User: The target is an SCP2 sterol-binding domain-containing protein from Myxococcia.

Target sequence: MTVDTKKLFNEEIPGALSRRGDEARKIGGKYQLNIAGSGNWTIDLVSNPPTAVEGTSTDAQVTIDVADADFQTMVADPSAGMKLFFAGKLKVKGNQMLAMNLTKLFNLLK

Starting antibody Fv, numbered sequentially along each chain: VH: EVQLVESGAEVKKPGASVKVSCKASGYTPGFALYHWVRQAPGQRLEWMGWISTDVDRTKYSQKFQDRVTITRDTSASTAYMELSSLRSEDTAIYYCARVALGLFFGDEDDEDYYVTYWGQGTLVTVSS VL: QSALTQPASVSGSPGQSITISCTGTSSDVKNLLYVSWFQQHPGKAPKLMLYDVSKRPSGVSSRFSGSKSGNTASLTISGLQAEDEADYYCSSLGNGFRLVFGGGTKLTVL

A model of the two together, with the target as the first chain:
């Protein structure tokens, strides 16, 4: 299964944050996701309301760098994120344990 | 269903080594950690270290790092824990525990992710 | 500097509800990521009762429930029964993906 990365971050995630904002703020954190070949997004789960906007932020608590092809691999295989992390293909800068919350963020789309 | 079967009980003398095995079955393929956790009589659970599947990585508790070696076979179905230079205070039940981990995309309704499965435990007795 | 703090013991009478707390005290575990609760009867391996704070694996009674608020997770057992008498451990993910355990709580049913 593949995902339209721009649609995911520009439409689907902001929609989920609008519908489930209280749950999103319980996840917390401010994240920078840089998806090479697709775009960069700042996700703020601290503010009320929470937001997801295209761009680059200097105040994110954690920054994630991954190529779009590898991002697509994670969509197709739920276990791939950890494999990519240990292989150095998914890079995490900043608060590594906060990055573990990203699973909860993407589960808001369900 | 996921099952972890550990090797049988061991009786060792001080100064010897012990190697405990943990064979897993019934799991969904994917990234997981095999943890080793021990429990001395009347004591709390004590984490010793882990080994990952699919990626050749280990991590050890600072307490045990000089004496413990955690390995797996090439099939990743069996993990091993070896503790060297045994002393009487190493008398304990040694458990393996398996946890599948996801990052970004893990189905929270999938019973396997972040679920801890335990082996039955292996009693290691260290006595002269 | 200790990891997860649990009361050493709790007690209750059959039919009552009791709550066991688990407080993250170090920077490593204070966020209480993916908290699990284990029941351990004498001479037995730990049994998973709850994972990810409040999720019950198949076969675990709905009398067992979990919650989290701030740096404290809670296990609640309603309708207390004699077979609930056991040691209870919480765990969380720590730095380096280690399993961090609480010190355990002995539950006595009077």
């Amino acid at each position: 299964m593949t995902v339209d990365t721009k649609k995911l971050f520009n439409e689907e995630i902001p929609g989920a944050l609008s519908r489930r904002g209280d749950e999103a703020r319980k996840i917390g954190g401010k994240y920078q996701l840089n998806i090479a070949g697709s775009g960069n997004w700042t996700i703020d789960l601290v503010s009320n309301p929470p937001t997801a906007v295209e761009g680059t932020s200097t105040d994110a608590q954690v920054t994630i760098d991954v190529a779009d092809a590898d991002f697509q691999t994670m969509v197709a295989d739920p276990s791939a994120g950890m494999k990519l992390f240990f292989a150095g293909k998914l890079k995490v800068k900043g608060n590594q344990m906060l990055a573990m919350n990203l699973t909860k963020l993407f589960n808001l789309l369900k | 269903e996921v099952q972890l079967v550990e090797s049988g009980a061991e009786v060792k003398k001080p100064g010897a080594s012990v190697k405990v095995s943990c064979k897993a079955s019934g799991y969904t393929p994917g990234f997981a950690l095999y943890h080793w956790v021990r429990q001395a009589p009347g004591q709390r659970l004590e984490w010793m270290g882990w080994i990952s599947t699919d990626v050749d990585r280990t991590k050890y508790s600072q307490k045990f790092q000089d004496r413990v070696t955690i390995t797996r076979d090439t099939s990743a179905s069996t993990a091993y824990m070896e503790l060297s230079s045994l002393r009487s205070e190493d008398t304990a039940i040694y458990y393996c525990a398996r946890v599948a981990l996801g990052l970004f995309f893990g189905d929270e309704d999938d019973e396997d992710y972040y679920v801890t499965y335990w082996g039955q435990g292996t009693l290691v007795t260290v006595s002269s | 500097q200790s990891a997860l703090t649990q009361p050493a013991s709790v007690s209750g009478s059959p039919g009552q509800s009791i709550t066991i707390s688990c407080t993250g005290t170090s920077s490593d575990v204070k966020n209480l990521l993916y908290v699990s609760w284990f029941q351990q009867h004498p001479g037995k391996a730990p049994k998973l009762m709850l994972y990810d704070v409040s999720k019950r694996p198949s076969g675990v009674s709905s009398r067992f429930s979990g919650s989290k608020s701030g740096n404290t997770a809670s296990l609640t057992i309603s309708g207390l029964q004699a077979e609930d008498e056991a040691d209870y451990y919480c765990s969380s993910l720590g730095n380096g993906f280690r399993l961090v355990f609480g010190g355990g709580t002995k539950l006595t049913v009077l």

All structures and outcomes here are computed, not measured, with each edit's effect judged from a model's score for the predicted interface.

What do H:L103F, H:E108A and L:L33Y do?

Model: They give a better predicted binder, which becomes the working design. In CDR-H3, H:Phe103 keeps leucine's contacts with target Gly81, Met82, Leu90 and Met100 and adds Phe85 and Ala99, plausibly filling this hydrophobic site more fully. In CDR-L1, H-bond-capable L:Tyr33 trades Met100 for Leu98, while position H:108 stays peripheral. No edit can take sole credit. (Residues without H: or L: are the target's.)

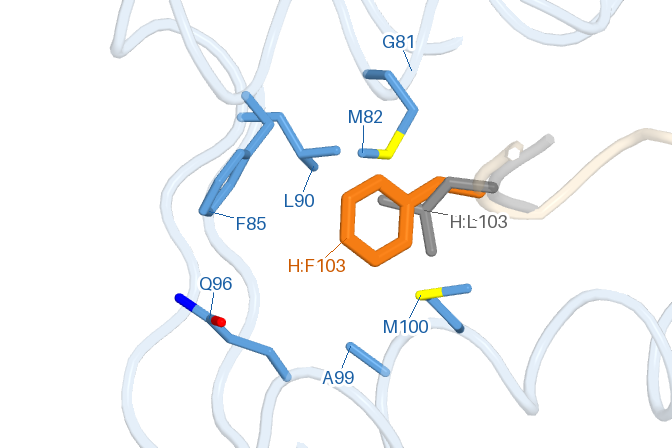
H:L103F near Phe85, Leu90 and Met100, with the old side chain gray, the new one orange and target residues blue. In every panel, a dashed line is a polar contact in that particular model; the text counts only contacts that most of the models share.

User: What about H:G102H, H:A108N and L:D52S?

Model: This combination is predicted to be neutral, so the working design stays. H:His102, like glycine, only grazes the target. H:Asn108 gains a hydrogen bond to Asn107, while two salt bridges disappear: L:Asp52 in CDR-L2 to Lys104, and H:Asp107 to Lys110. Neither bridge seems essential.

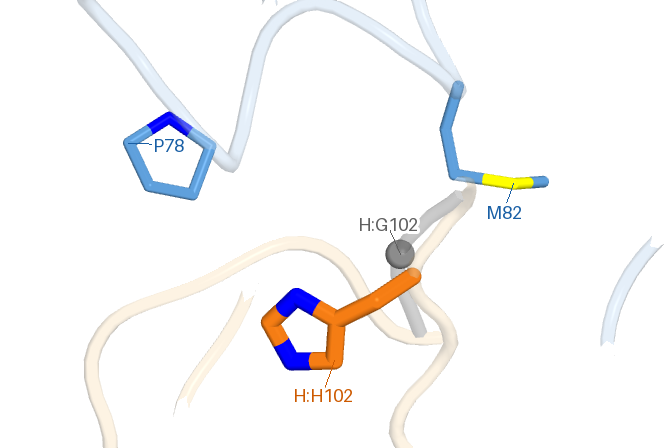
H:G102H beside Pro78 and Met82.

User: How do L:Y33R, L:Y34R and L:L93F fare?

Model: The design is a far poorer predicted binder. L:Tyr34 packs on Met100 and hydrogen-bonds to Met100 and Asn101, whereas arginine makes no lasting contact. L:Arg33 loses Leu98, L:Phe93 in CDR-L3 only brushes Met97, and the pose shifts. Two positive charges may suit this largely nonpolar patch badly.

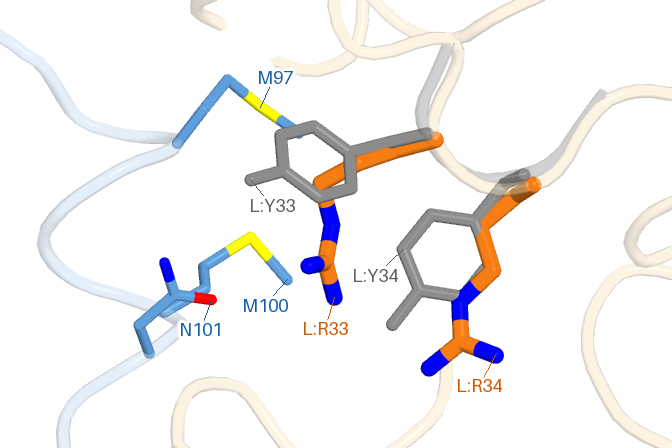
L:Y33R and L:Y34R near Met97, Met100 and Asn101, with the old binder overlaid on the new pose.

User: And H:D107F, L:D52I and L:F97W?

Model: That design is inferior by the score. H:Phe107 exchanges the Lys110 salt bridge for packing on Phe106 and Leu109, and L:Ile52 cannot pair with Lys104. In CDR-L3, L:Trp97 keeps Met82, Phe85 and Met100 but loses Phe86 and Met97, so the larger ring may fit less well.

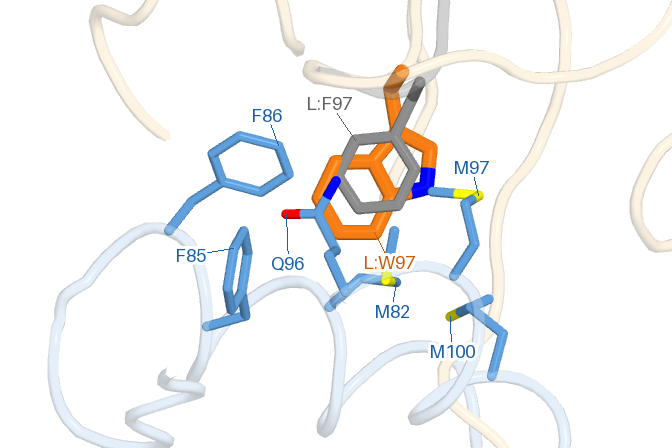
L:F97W among Met82, Phe85, Phe86 and Met100.

User: What happens with H:F104I, L:L93Y and L:F97V?

Model: Together they are predicted to be strongly deleterious. H:Phe104 sits in a hydrophobic pocket, where isoleucine still touches Met74, Leu90, Leu102 and Phe106 but misses Ile64 and Phe71. L:Val97 retains only Met97, which L:Tyr93 also contacts, as leucine does. Shrinking two aromatic side chains probably leaves space unfilled.

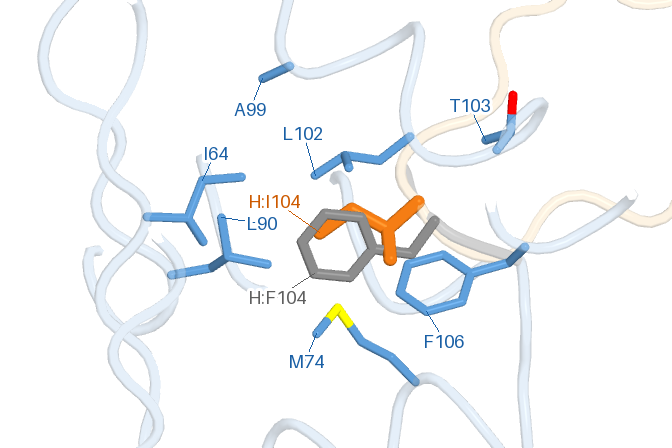
H:F104I near Ile64, Met74, Leu90 and Phe106.

User: Suppose we make H:G102F, H:F103V and H:Y114V.

Model: The result is far inferior by the score. H:Val103 gives up phenylalanine's whole site and touches only Pro78, likely because it is too short. At the far end of CDR-H3, H:Val114 loses tyrosine's contact with Met100, and the added ring of H:Phe102 finds little to pack against.

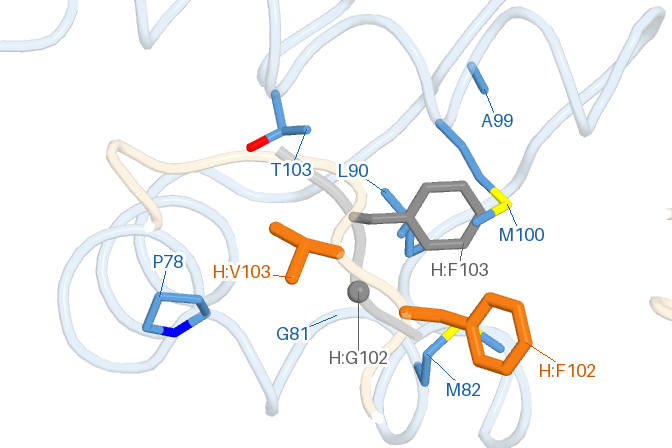
H:F103V and H:G102F near Pro78, Met82 and Met100.

User: How about H:A108E with H:Y113D?

Model: This is a much poorer predicted binder. H:Glu108 hydrogen-bonds to Asn107, H:Asp113 loses tyrosine's faint contact with Pro78 and Ser79, and the H:Asp107 salt bridge goes. These small changes hardly explain the drop, though extra negative charge in an already acidic loop might contribute.

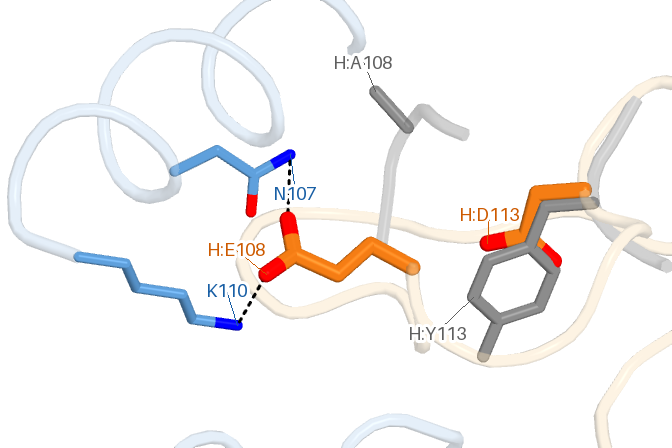
H:A108E and H:Y113D with Asn107 and Lys110, the old binder overlaid on the new pose.

User: And H:Y113D paired with H:R57Q?

Model: That pair is about level by the score, and the working design is unchanged. In CDR-H2, H:Gln57 still packs on Phe86 but lacks arginine's hydrogen bond to its backbone. Salt bridges to Lys83 and Lys110 also vanish, suggesting these polar contacts are dispensable. H:Asp113 again makes no stable contact, so it is unlikely to explain the previous drop alone.

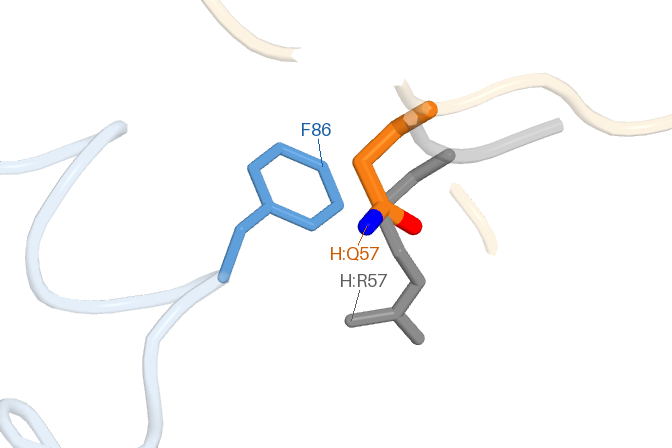
H:R57Q beside Phe86.

User: What do H:R57K, L:Y34A and L:F97M give?

Model: They give a far poorer predicted binder. H:Lys57 loses the same hydrogen bond as glutamine, so the light chain is the likelier cause. L:Ala34 cannot reproduce tyrosine's bonds to Met100 and Asn101, and L:Met97 keeps only Met82 and Phe85. H:Phe104 also loses much of its pocket as H:Phe105 moves in.

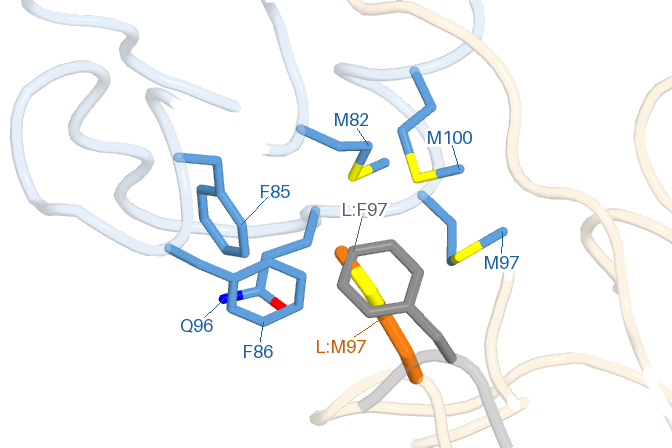
L:F97M near Met82, Phe85, Phe86 and Met100.

User: What is the effect of H:G102V and H:G106L?

Model: The pair is predicted to be beneficial and is carried into the working design. Both CDR-H3 glycines make only glancing contact, whereas H:Val102 packs on Pro78, and H:Leu106 packs on Val75 and Phe106 and forms a backbone hydrogen bond with Val75. H:Phe105 moves from Phe71, Met74 and Phe106 toward Ala76 and Asp77. Added nonpolar contact and a stiffer loop may both help.

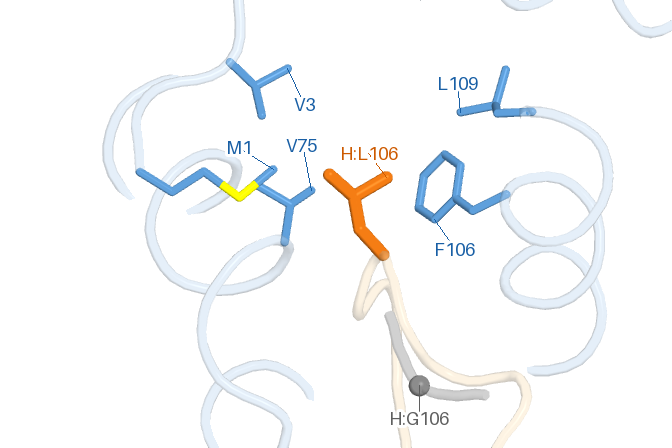
H:G106L near Val75, Phe106 and Leu109, with the old binder overlaid on the new pose.

User: From there, what about H:V102G, H:F103L and H:F105H?

Model: The design is inferior by the score. The two reversions remove the packing of H:Val102 on Pro78 and of H:Phe103 on Phe85 and Ala99. The more polar H:His105 leaves Val75, Ala76 and Asp77, touching Pro78 and Thr103. Reduced hydrophobic coverage is a plausible cause.

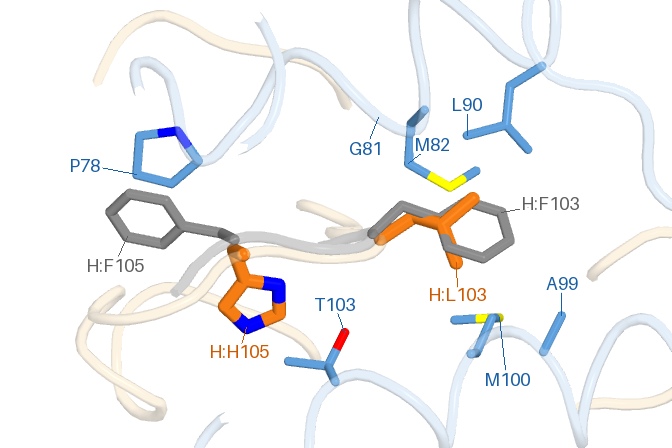
H:F103L and H:F105H near Pro78, Met82, Met100 and Thr103.

User: How do H:F103V, H:L106F and L:D52E compare?

Model: These edits are predicted to be highly deleterious. H:Val103 holds only Met82, again leaving most of the site vacant. H:Phe106 reaches Phe71, Met74 and Pro78 but loses the backbone bond to Val75, while L:Glu52 preserves the Lys104 salt bridge. The short valine is a likely, though unisolated, cause.

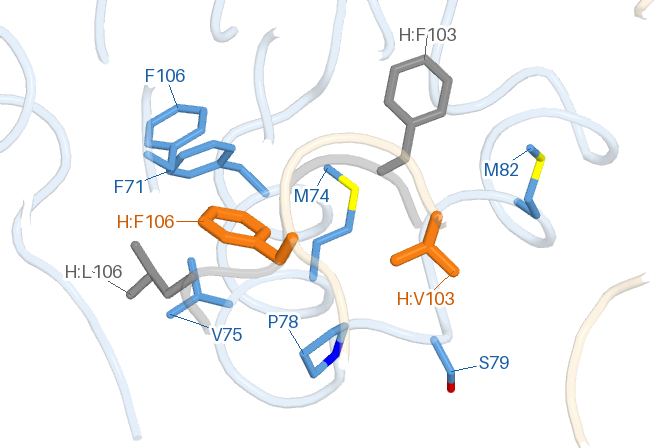
H:F103V and H:L106F near Phe71, Val75 and Met82.

User: What about H:F105S and L:K30R?

Model: The predicted effect is neutral, and neither edit is kept. H:Ser105 loses Ala76 and Asp77 but still touches Val75 and Pro78, and hydrogen-bonds to the Val75 backbone. With H:Leu106 present, a ring seems unnecessary here. Neither lysine nor arginine at L:30 in CDR-L1 engages the target steadily.

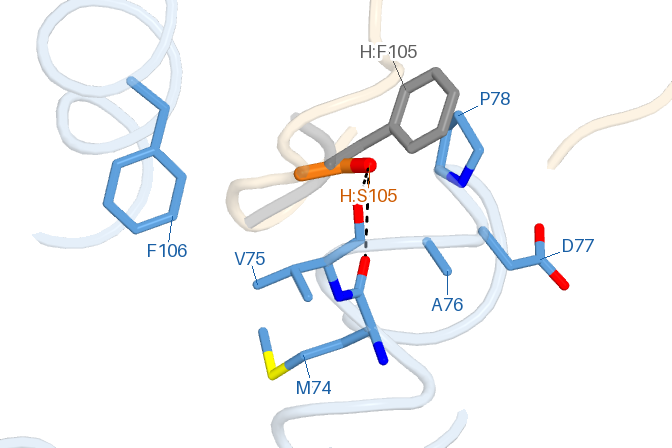
H:F105S beside Val75, Ala76, Asp77 and Pro78.

User: And H:F104G with L:Y33I?

Model: That makes a poorer predicted binder. H:Gly104 keeps the backbone hydrogen bond to Thr103 but has no side chain for the pocket. H:Phe103 and H:Phe105 take over some of those contacts, perhaps softening the loss. L:Ile33 retains Met97 and Leu98 but loses Asn95.

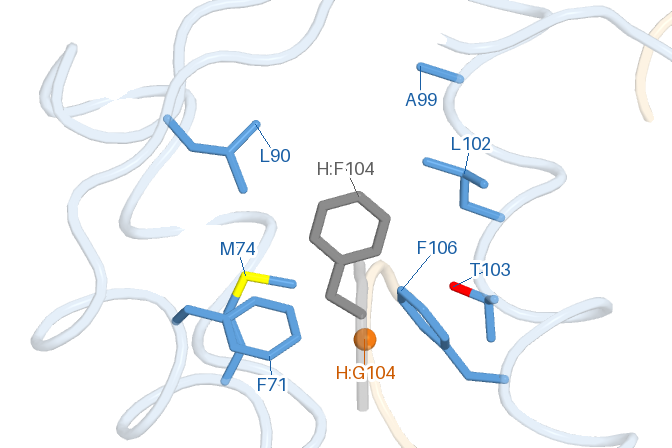
H:F104G near Met74, Leu90, Leu102 and Phe106.

User: What follows from H:V55W, H:F104S and H:A108N?

Model: The design is greatly inferior by the score. H:Ser104 hydrogen-bonds to the Met74 backbone and touches Pro78, but abandons phenylalanine's packing in the pocket, probably the main cost. In CDR-H2, H:Trp55 trades Lys83 for Phe86 and Ala87, while H:Asn108 merely skims Asn107.

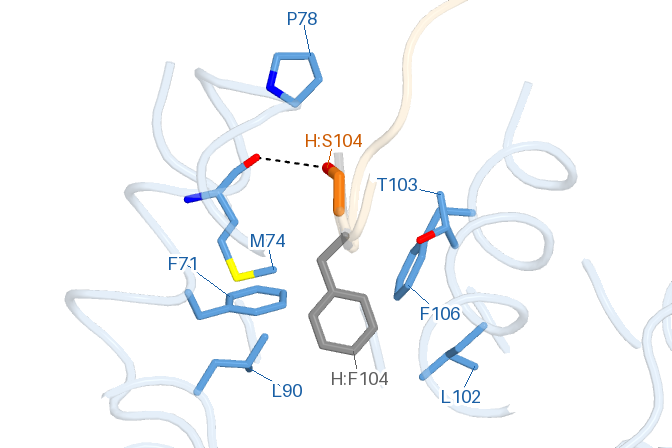
H:F104S near Met74, Pro78 and Thr103.

User: How do H:F103W, H:Y114F and L:D52E turn out?

Model: They are predicted to be deleterious. H:Trp103 keeps all of phenylalanine's partners and adds Val92, H:Phe114 still packs on Met100, and L:Glu52 still pairs with Lys104. The contacts do not explain the decline, although tryptophan may crowd the site.

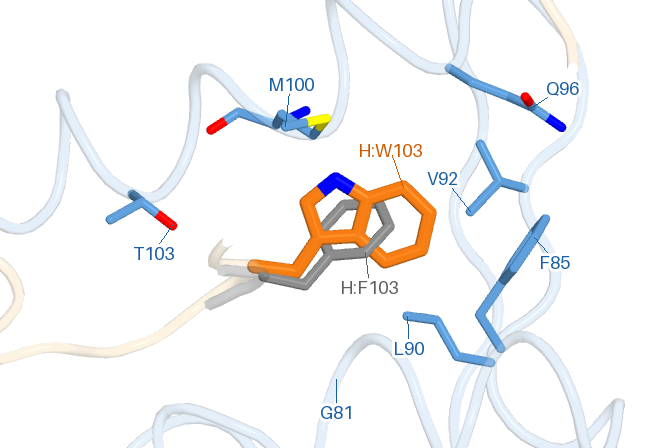
H:F103W among Phe85, Leu90, Val92 and Met100.

User: And H:F104Q with L:Y33Q?

Model: This is a far poorer predicted binder. H:Gln104 keeps the Thr103 backbone bond but lies against Pro78, outside the pocket, where a polar amide would be costly to bury. H:Phe105 shifts to Phe71, Met74 and Phe106. L:Gln33 gains a hydrogen bond to Asn101 but loses Asn95 and Leu98.

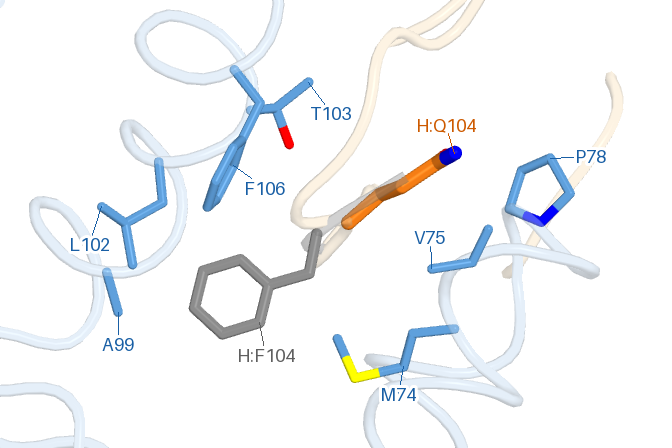
H:F104Q near Met74, Pro78, Thr103 and Phe106.

User: Which design is best overall, and what does this target want?

Model: The best carries H:G102V, H:L103F, H:G106L, H:E108A and L:L33Y. It is a far better predicted binder than the start, with a confidently modelled interface.

Its sequence is: VH: EVQLVESGAEVKKPGASVKVSCKASGYTPGFALYHWVRQAPGQRLEWMGWISTDVDRTKYSQKFQDRVTITRDTSASTAYMELSSLRSEDTAIYYCARVALVFFFLDADDEDYYVTYWGQGTLVTVSS VL: QSALTQPASVSGSPGQSITISCTGTSSDVKNLYYVSWFQQHPGKAPKLMLYDVSKRPSGVSSRFSGSKSGNTASLTISGLQAEDEADYYCSSLGNGFRLVFGGGTKLTVL

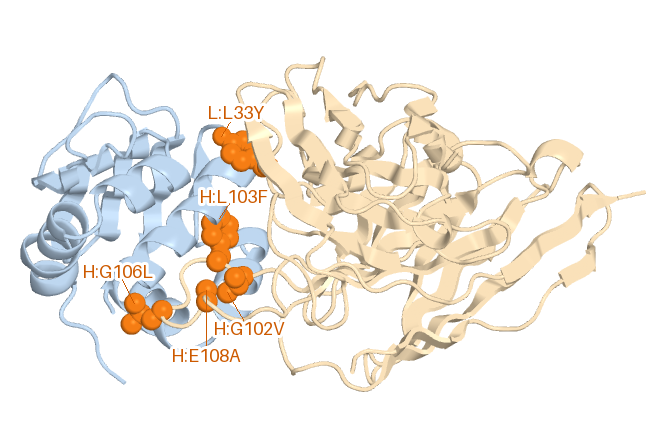
The final complex, with the target pale blue, the binder pale orange and side chains changed from the start as orange spheres.

The predictions favor a hydrophobic CDR-H3 tip. H:Phe104 fills the pocket lined by Ile64, Met74, Leu90, Leu102 and Phe106, and H:Phe103 covers Met82, Phe85 and Met100. Medium nonpolar side chains, H:Val102 and H:Leu106, flank them at Pro78 and Val75. In the light chain, the favored residues are aromatic: L:Tyr33 against Met97 and Leu98, L:Tyr34 bonding to Asn101, and L:Phe97 spanning Met82, Phe85, Phe86 and Met100.

Position H:105 and the outlying salt bridges appear more tolerant. Because the edits come in groups, individual effects remain inferences, but the predictions argue against small or polar residues at H:103 and H:104, against tryptophan at H:103, and against replacing L:Tyr34 or L:Phe97.